Editing a minibinder against an Acinetobacter DUF1311 protein

The target is a DUF1311 domain-containing protein from Acinetobacter.

Target sequence: MKKIVLLGICLASSLTFAAGQDTDACNELADLAAAVMQQRQDGVPLETQERIALEFEDESKALYEEIVQASYEQPIYRTDLVKQQSVEKIRKQYFELCMAAEKVH

Starting binder sequence: EEEEEEEEEEEIAELMQSQLRAFLDLLPRLSSSSSSSLSSRSKRFAVIKRFAQVMADLMYYAEQFPSLSGFLDEIARIMREGLREFFRKEEEQQ

Predicted structure:
Amino acid sequence: MKKIVLLGICLASSLTFAAGQDTDACNELADLAAAVMQQRQDGVPLETQERIALEFEDESKALYEEIVQASYEQPIYRTDLVKQQSVEKIRKQYFELCMAAEKVH
Amino acid sequence: EEEEEEEEEEEIAELMQSQLRAFLDLLPRLSSSSSSSLSSRSKRFAVIKRFAQVMADLMYYAEQFPSLSGFLDEIARIMREGLREFFRKEEEQQ
Repeated sequence: MKKIVLLGICLASSLTFAAGQDTDACNELADLAAAVMQQRQDGVPLETQERIALEFEDESKALYEEIVQASYEQPIYRTDLVKQQSVEKIRKQYFELCMAAEKVH
Repeated sequence: EEEEEEEEEEEIAELMQSQLRAFLDLLPRLSSSSSSSLSSRSKRFAVIKRFAQVMADLMYYAEQFPSLSGFLDEIARIMREGLREFFRKEEEQQ
């Protein structure tokens, strides 16, 4: 066996399992950001998003407002391909940001 | 022409009623032990996302089909009540 001294790696595998739950949260956050950008690209007015944000409180409201700001700083693109690219781009940005925050400890 | 418009409004009403039912069904599933492997943060993000998606559609259809606006406003009211109850229960469990 090439890796008999891998007992420490087995512990790392346990940490990877714990990160899997954090990965699920980051996937859900990324999906939320993607949904808001999709609404931007579909022409949903900023006023609509501002009214939706009023239904949330505290950290949830602040997070939603941040995502709306990031999404609405982008133009509404003309083609479906570029619209899709913008949605995937913001999804990746929020996933990566979320995963980076999980590792800061 | 009138038949086509009534059919489109009926389809939209059925769609939004279905979206309301799915949202209201989501809330207890996230609280139940059989589906509660998700973290509190994951559940919150999922609820926020679904709420925002349905509300944006409701506001859009209410603008496009003024004859539906009263019906869609009632759905929005029920959506808000469900959201508030979900977060209230989350606070009680902390």

All structures and binding changes described here are computed predictions, unconfirmed by measurement.

Trial 1. Following E11L, how does the binder compare with the starting sequence?

Prediction: It binds better. Position 11, in the binder's first helix, has no steady target contact before or after, so contacts do not explain the gain. E11L is carried into the parent sequence, the best design so far, on which each trial builds.

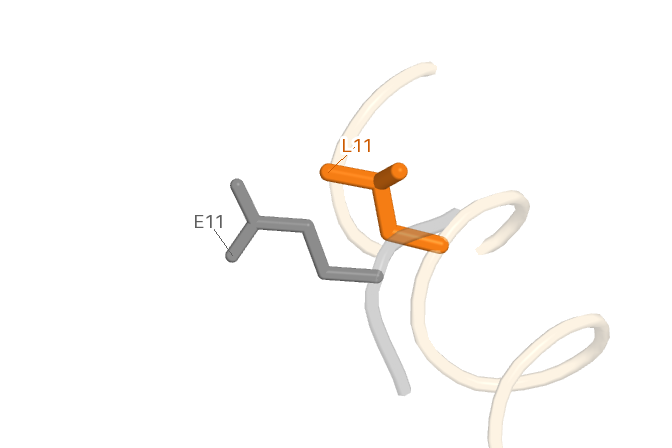
E11L is shown with the old side chain gray and the new one orange; target residues, blue in close-ups, are too distant to appear. Each close-up shows one of several predicted models, with close polar atoms joined by dashes; the description keeps to bonds found in a majority of the models.

Trial 2. Does A52I+Q53A raise, lower or preserve binding relative to the parent sequence?

Prediction: It lowers binding sharply. In the parent's second helix, A52 rests against target Y64 and makes a backbone hydrogen bond to target Q39, while Q53 meets target A35. The variant cannot be placed reliably on the target. Crowding by isoleucine is plausible, but neither edit is isolated.

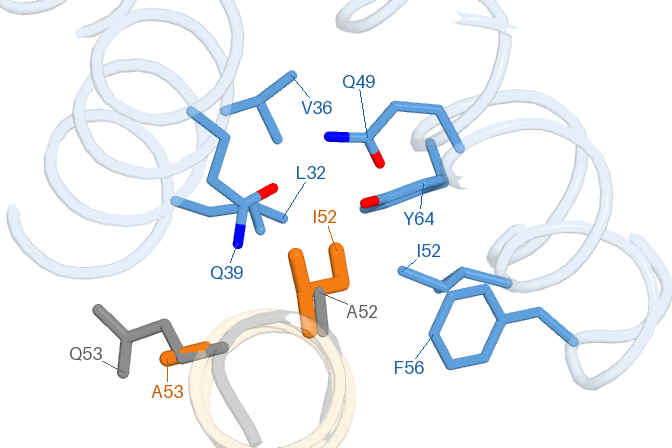
A52I+Q53A is overlaid on the parent's pose, near target Q39, I52, F56 and Y64.

Trial 3. Should S39P+Q53I bind worse than the parent sequence?

Prediction: No, about the same, so the parent stays. Binder loop position 39 loses a marginal contact with target A25, and isoleucine takes over glutamine's packing on target A35. Binder S42 trades its hydrogen bond to target A25 for packing.

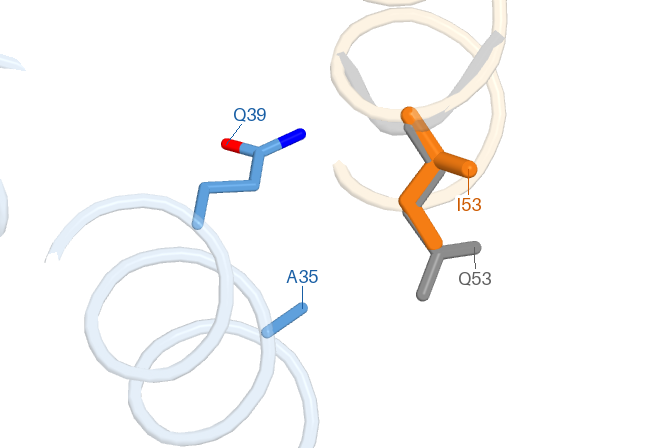
Q53I is shown with target A35 and Q39.

Trial 4. How does Y60E compare with the parent sequence?

Prediction: It binds comparably. Although position 60 lies in the binder's second helix, neither side chain steadily touches the target, which probably explains the tolerance.

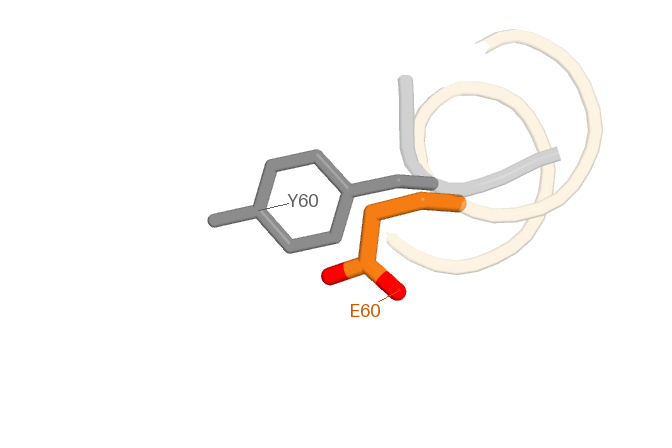
Y60E is shown with no target residue near enough to draw.

Trial 5. Does S39A+F51W strengthen, weaken or preserve binding?

Prediction: It weakens binding greatly. Tryptophan lies against target I52, E55 and F56, as phenylalanine does, but its larger ring may fit less well. Target A25 also loses its light contact with binder position 39 and its hydrogen bond from binder S42. Both losses are tolerated in trial 3, which casts suspicion on F51W without isolating it.

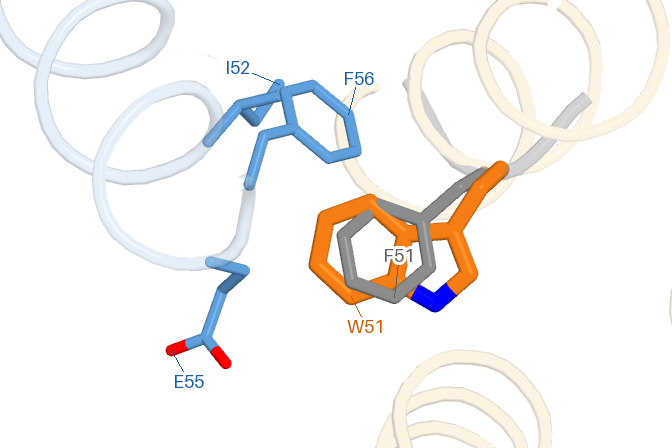
F51W is shown with target I52, E55 and F56.

Trial 6. Should S42N bind worse than the parent sequence?

Prediction: Yes, far worse. S42, in the binder's second helix, hydrogen-bonds to the backbone of target A25. Asparagine instead presses against target D24, A25 and E28, while binder F45 and Q53 lose contact with target A25 and A35, respectively. The larger side chain may keep the helix from seating closely.

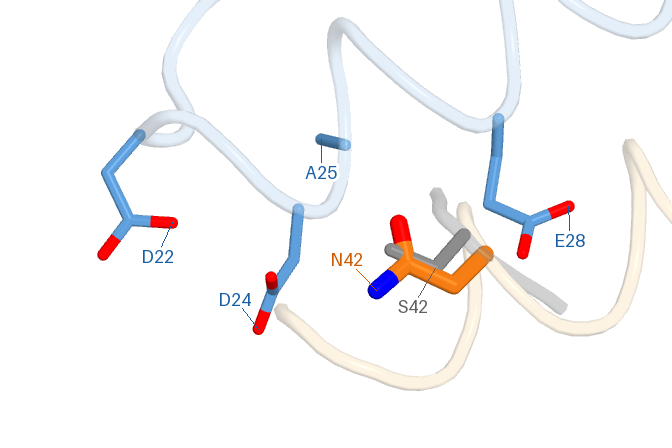
S42N is shown with target D22, D24, A25 and E28.

Trial 7. Following R41S+F45H, how does binding compare with that of the parent sequence?

Prediction: It is worse. Both second-helix residues originally lean on target A25. Serine only grazes it, and histidine loses it while keeping target E28, L29 and L63. A more polar ring may suit those leucines poorly, though removing arginine's charge could also matter.

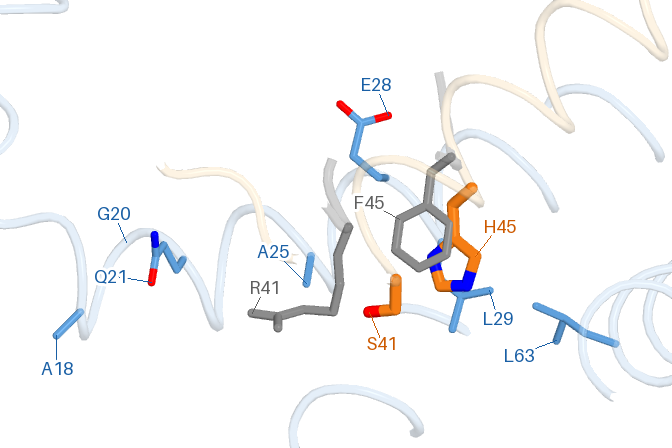
R41S+F45H is shown with target A25, E28, L29 and L63.

Trial 8. Does R41K raise, lower or preserve binding?

Prediction: It preserves binding. Lysine keeps the positive charge but, like serine, only brushes target A25. Arginine's packing there therefore seems dispensable.

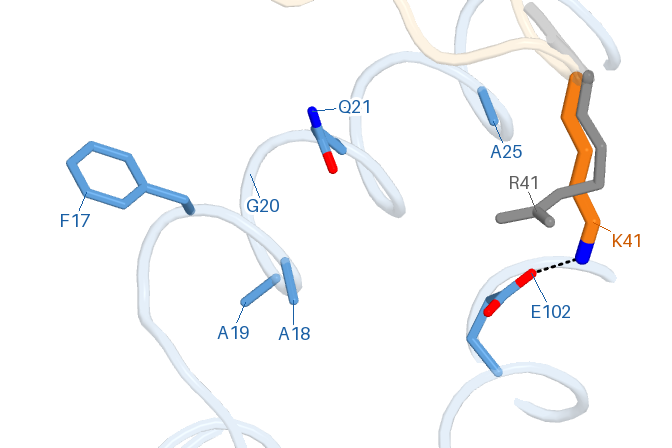
R41K is shown with target Q21, A25 and E102.

Trial 9. Should A46K+A52S bind worse than the parent sequence?

Prediction: No, it should bind better. In the binder's second helix, A46 scarcely reaches target E28, whereas lysine lies against it and forms a salt bridge. Serine at 52 keeps alanine's packing on target Y64 and hydrogen-bonds to both target Q39 and Y64, adding a hydroxyl with little bulk. Either edit could supply the gain, and both join E11L in the parent sequence.

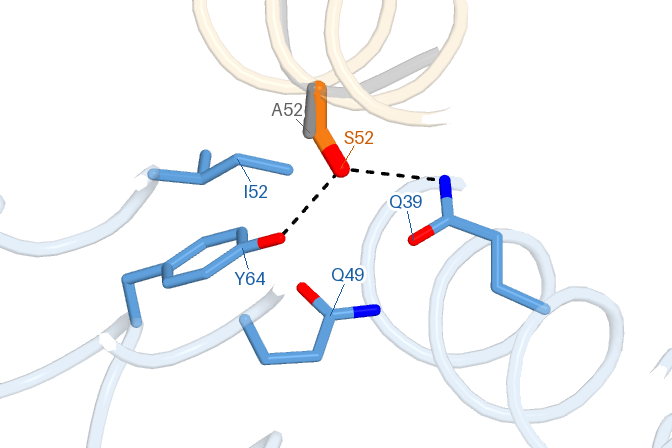
A52S is shown with target Q39, Q49, I52 and Y64.

Trial 10. How does F45L+M59L compare with the updated parent sequence?

Prediction: It binds comparably. Leucine at binder position 45 keeps target E28 and L29 but loses A25 and L63. Farther along the helix, leucine at 59 meets target T48 and R51 as methionine does. Keeping both positions hydrophobic appears sufficient.

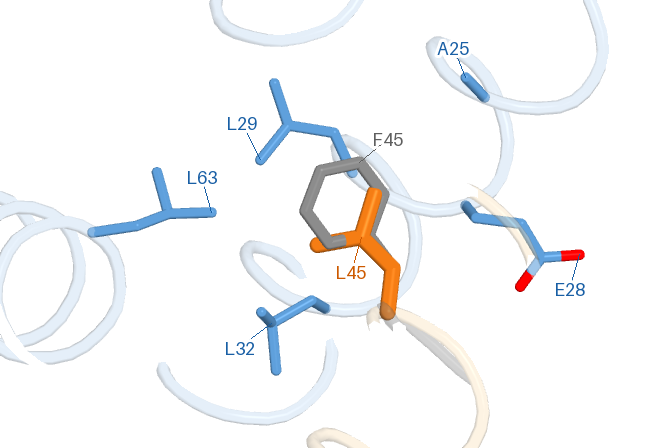
F45L is shown with target A25, E28, L29 and L63.

Trial 11. Does F51E+A56G strengthen, weaken or preserve binding?

Prediction: It weakens binding greatly. Glutamate at 51 keeps target F56, loses target I52 and puts a negative charge beside target E55. Glycine at 56 exchanges packing on target V44 for a faint touch on target I52. Charge repulsion and a more flexible second helix could both contribute.

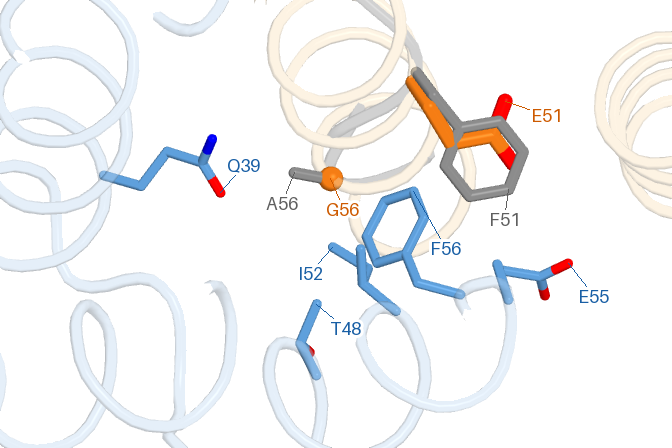
F51E+A56G is shown near target I52, E55 and F56, with the parent overlaid on the new pose.

Trial 12. Should I48Y+M55N bind worse than the parent sequence?

Prediction: Yes, far worse. I48, in the binder's second helix, nestles among target L32, F56 and Y64. Tyrosine gains a hydrogen bond to target S60 but loses Y64. Asparagine at 55 still touches target I52, though it is much more polar than methionine. Either edit may be a poor match for this hydrophobic surface.

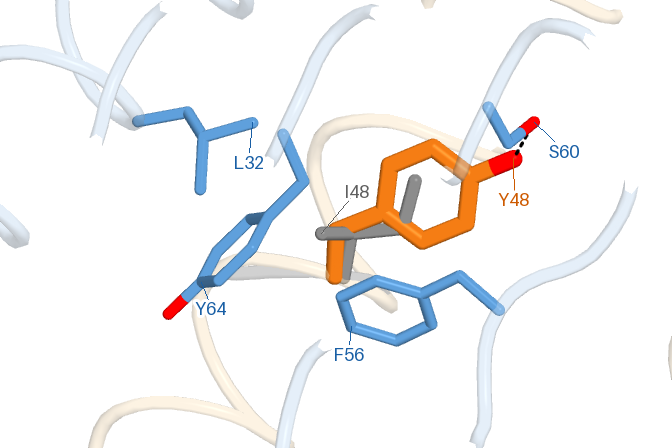
I48Y is shown with target L32, F56, S60 and Y64.

Trial 13. How does M59L alone compare with the parent sequence?

Prediction: It binds about equally well. Leucine again maintains the packing on target T48 and R51, suggesting that methionine offers nothing essential here.

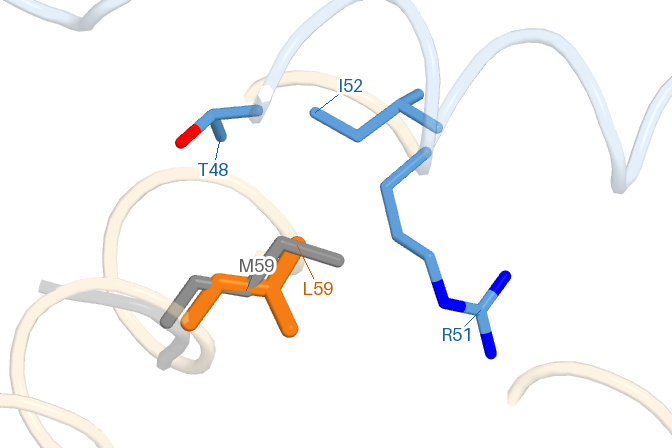
M59L is shown with target T48, R51 and I52.

Trial 14. Does S39I+M59E raise, lower or preserve binding?

Prediction: It preserves binding. Glutamate at 59 adds a hydrogen bond to target T48 and a salt bridge to target R51, and binder F87 gains packing on target F56 and S60. However, binder position 39 loses its light contacts, and binder K46 loses its salt bridge to target E28. The gains and losses may cancel.

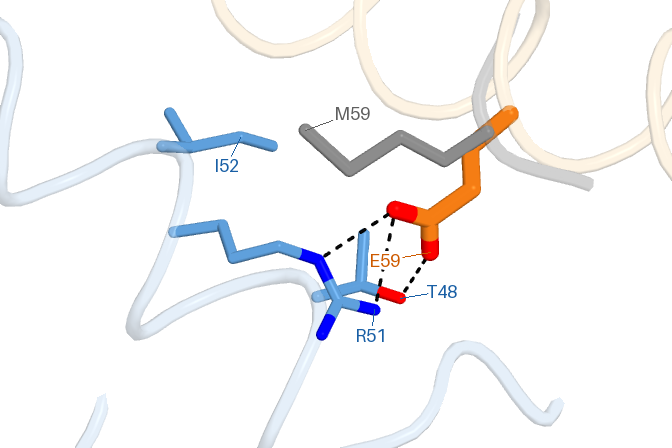
M59E is shown with target T48, R51 and I52.

Trial 15. Should F51K+S52H bind worse than the parent sequence?

Prediction: Yes, much worse. Lysine at 51 hydrogen-bonds to the backbone of target E55 but loses target I52. Histidine keeps serine's hydrogen bonds and also reaches target L32, A35 and V36. Meanwhile, binder I48 loses target L32 and Y64, and binder K49 loses target L32. The new contacts may displace more valuable hydrophobic packing.

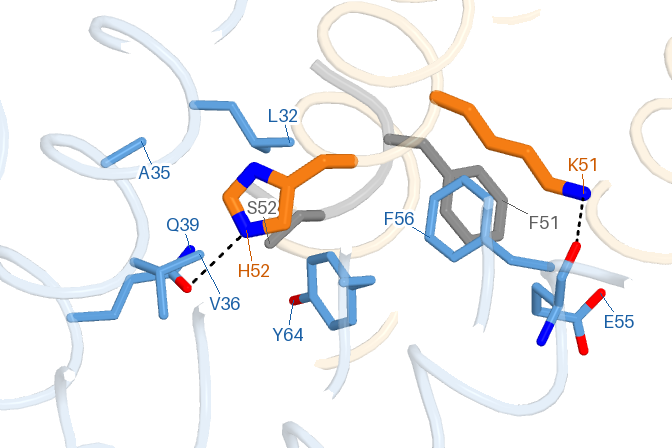
F51K+S52H is shown with target L32, Q39, E55, F56 and Y64.

Trial 16. Following S52I, how does the binder compare with the parent sequence?

Prediction: It binds far worse. Isoleucine adds packing on target I52 and F56 and has a backbone hydrogen bond to target Q39, but target Y64 loses both its hydrogen bond and its contact with binder I48. Alanine is tolerated without a hydroxyl, while every variant with isoleucine or histidine here fares badly, so size is the likelier problem.

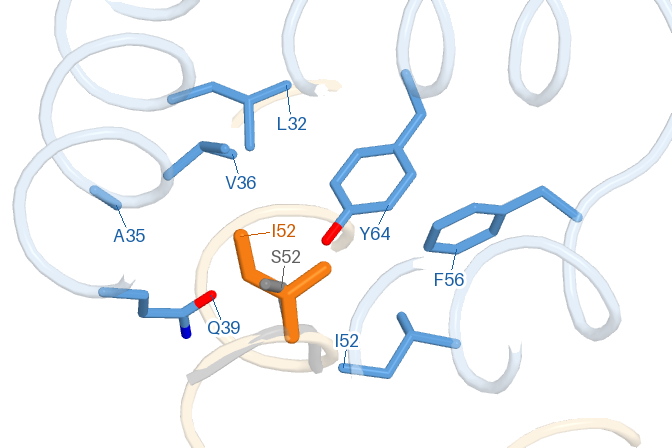
S52I is shown with target Q39, I52, F56 and Y64.

Trial 17. Does F45L alone raise, lower or preserve binding?

Prediction: It preserves binding. Leucine keeps target A25, E28 and L29 and exchanges target L63 for F17. An aromatic ring appears unnecessary here.

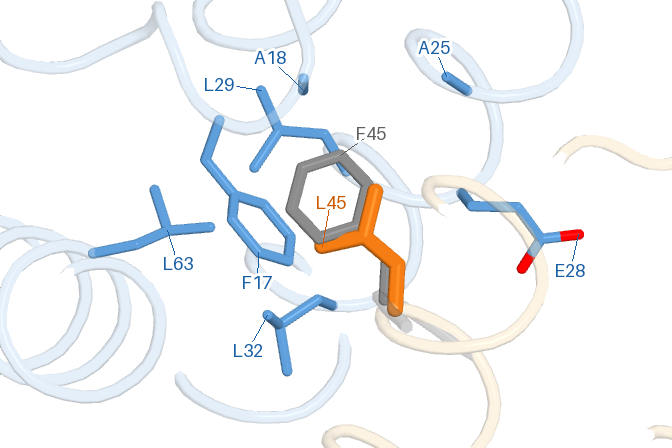
F45L is shown with target F17, A25, E28, L29 and L63.

Trial 18. Should K46M+K49Y bind worse than the parent sequence?

Prediction: Yes, far worse. Methionine still touches target E28 but cannot form a salt bridge. One helical turn along, tyrosine keeps target L32 and A35 but loses D31. Binder S52 also loses its hydrogen bonds to the target, and binder F51 loses target I52. Both lost positive charge beside acidic residues and disturbed packing may contribute.

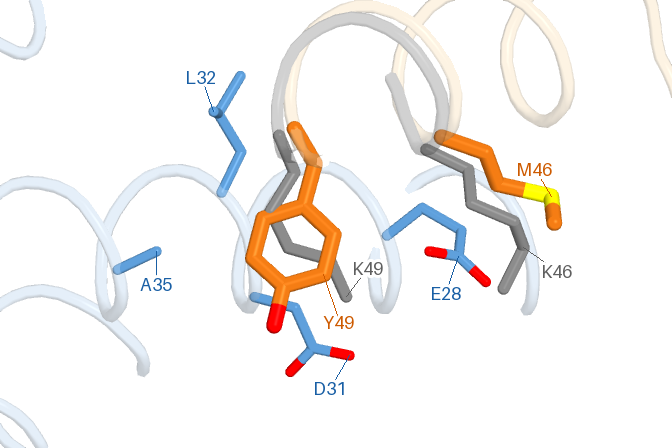
K46M+K49Y is shown with target E28, D31, L32 and A35.

The best design overall carries E11L+A46K+A52S and is predicted to bind far better than the starting sequence, with a confidently modelled interface.

Final binder sequence: EEEEEEEEEELIAELMQSQLRAFLDLLPRLSSSSSSSLSSRSKRFKVIKRFSQVMADLMYYAEQFPSLSGFLDEIARIMREGLREFFRKEEEQQ

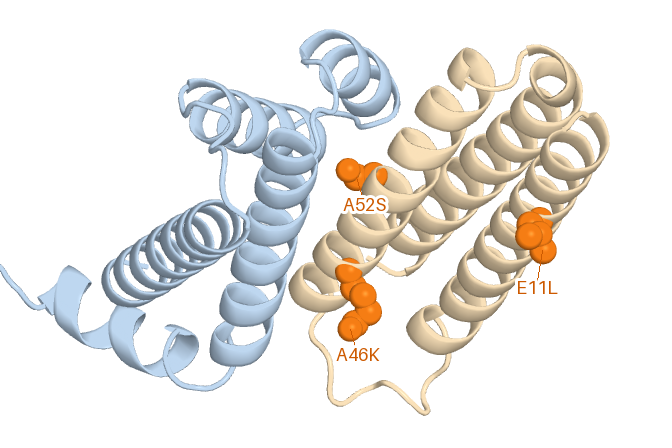
The final complex shows the target in pale blue, the binder in pale orange and the side chains of E11L+A46K+A52S as orange spheres.

The predictions favor an interface carried by the binder's second helix, supported by third-helix R80, L83 and R84 around target E55 and F56. They favor hydrophobic binder residues: phenylalanine or leucine at 45 against target L29, I48 among target L32, F56 and Y64, and F51 and M55 against target I52. Small hydrogen-bonding serines suit binder position 42, facing the backbone of target A25, and position 52, facing target Q39 and Y64. Lysines at binder positions 46 and 49 complement target E28 and D31. Leucine at binder position 11 is favored for reasons the contacts do not reveal, while positions 39, 59 and 60 tolerate change.

The predictions most clearly disfavor added bulk at binder positions 42 and 52. On evidence from paired edits, they also disfavor charge or a larger ring at 51, more polar residues at 45, 48 and 55, and replacing the lysines at 46 and 49. Extra contacts alone do not ensure better predicted binding, especially when existing packing is lost.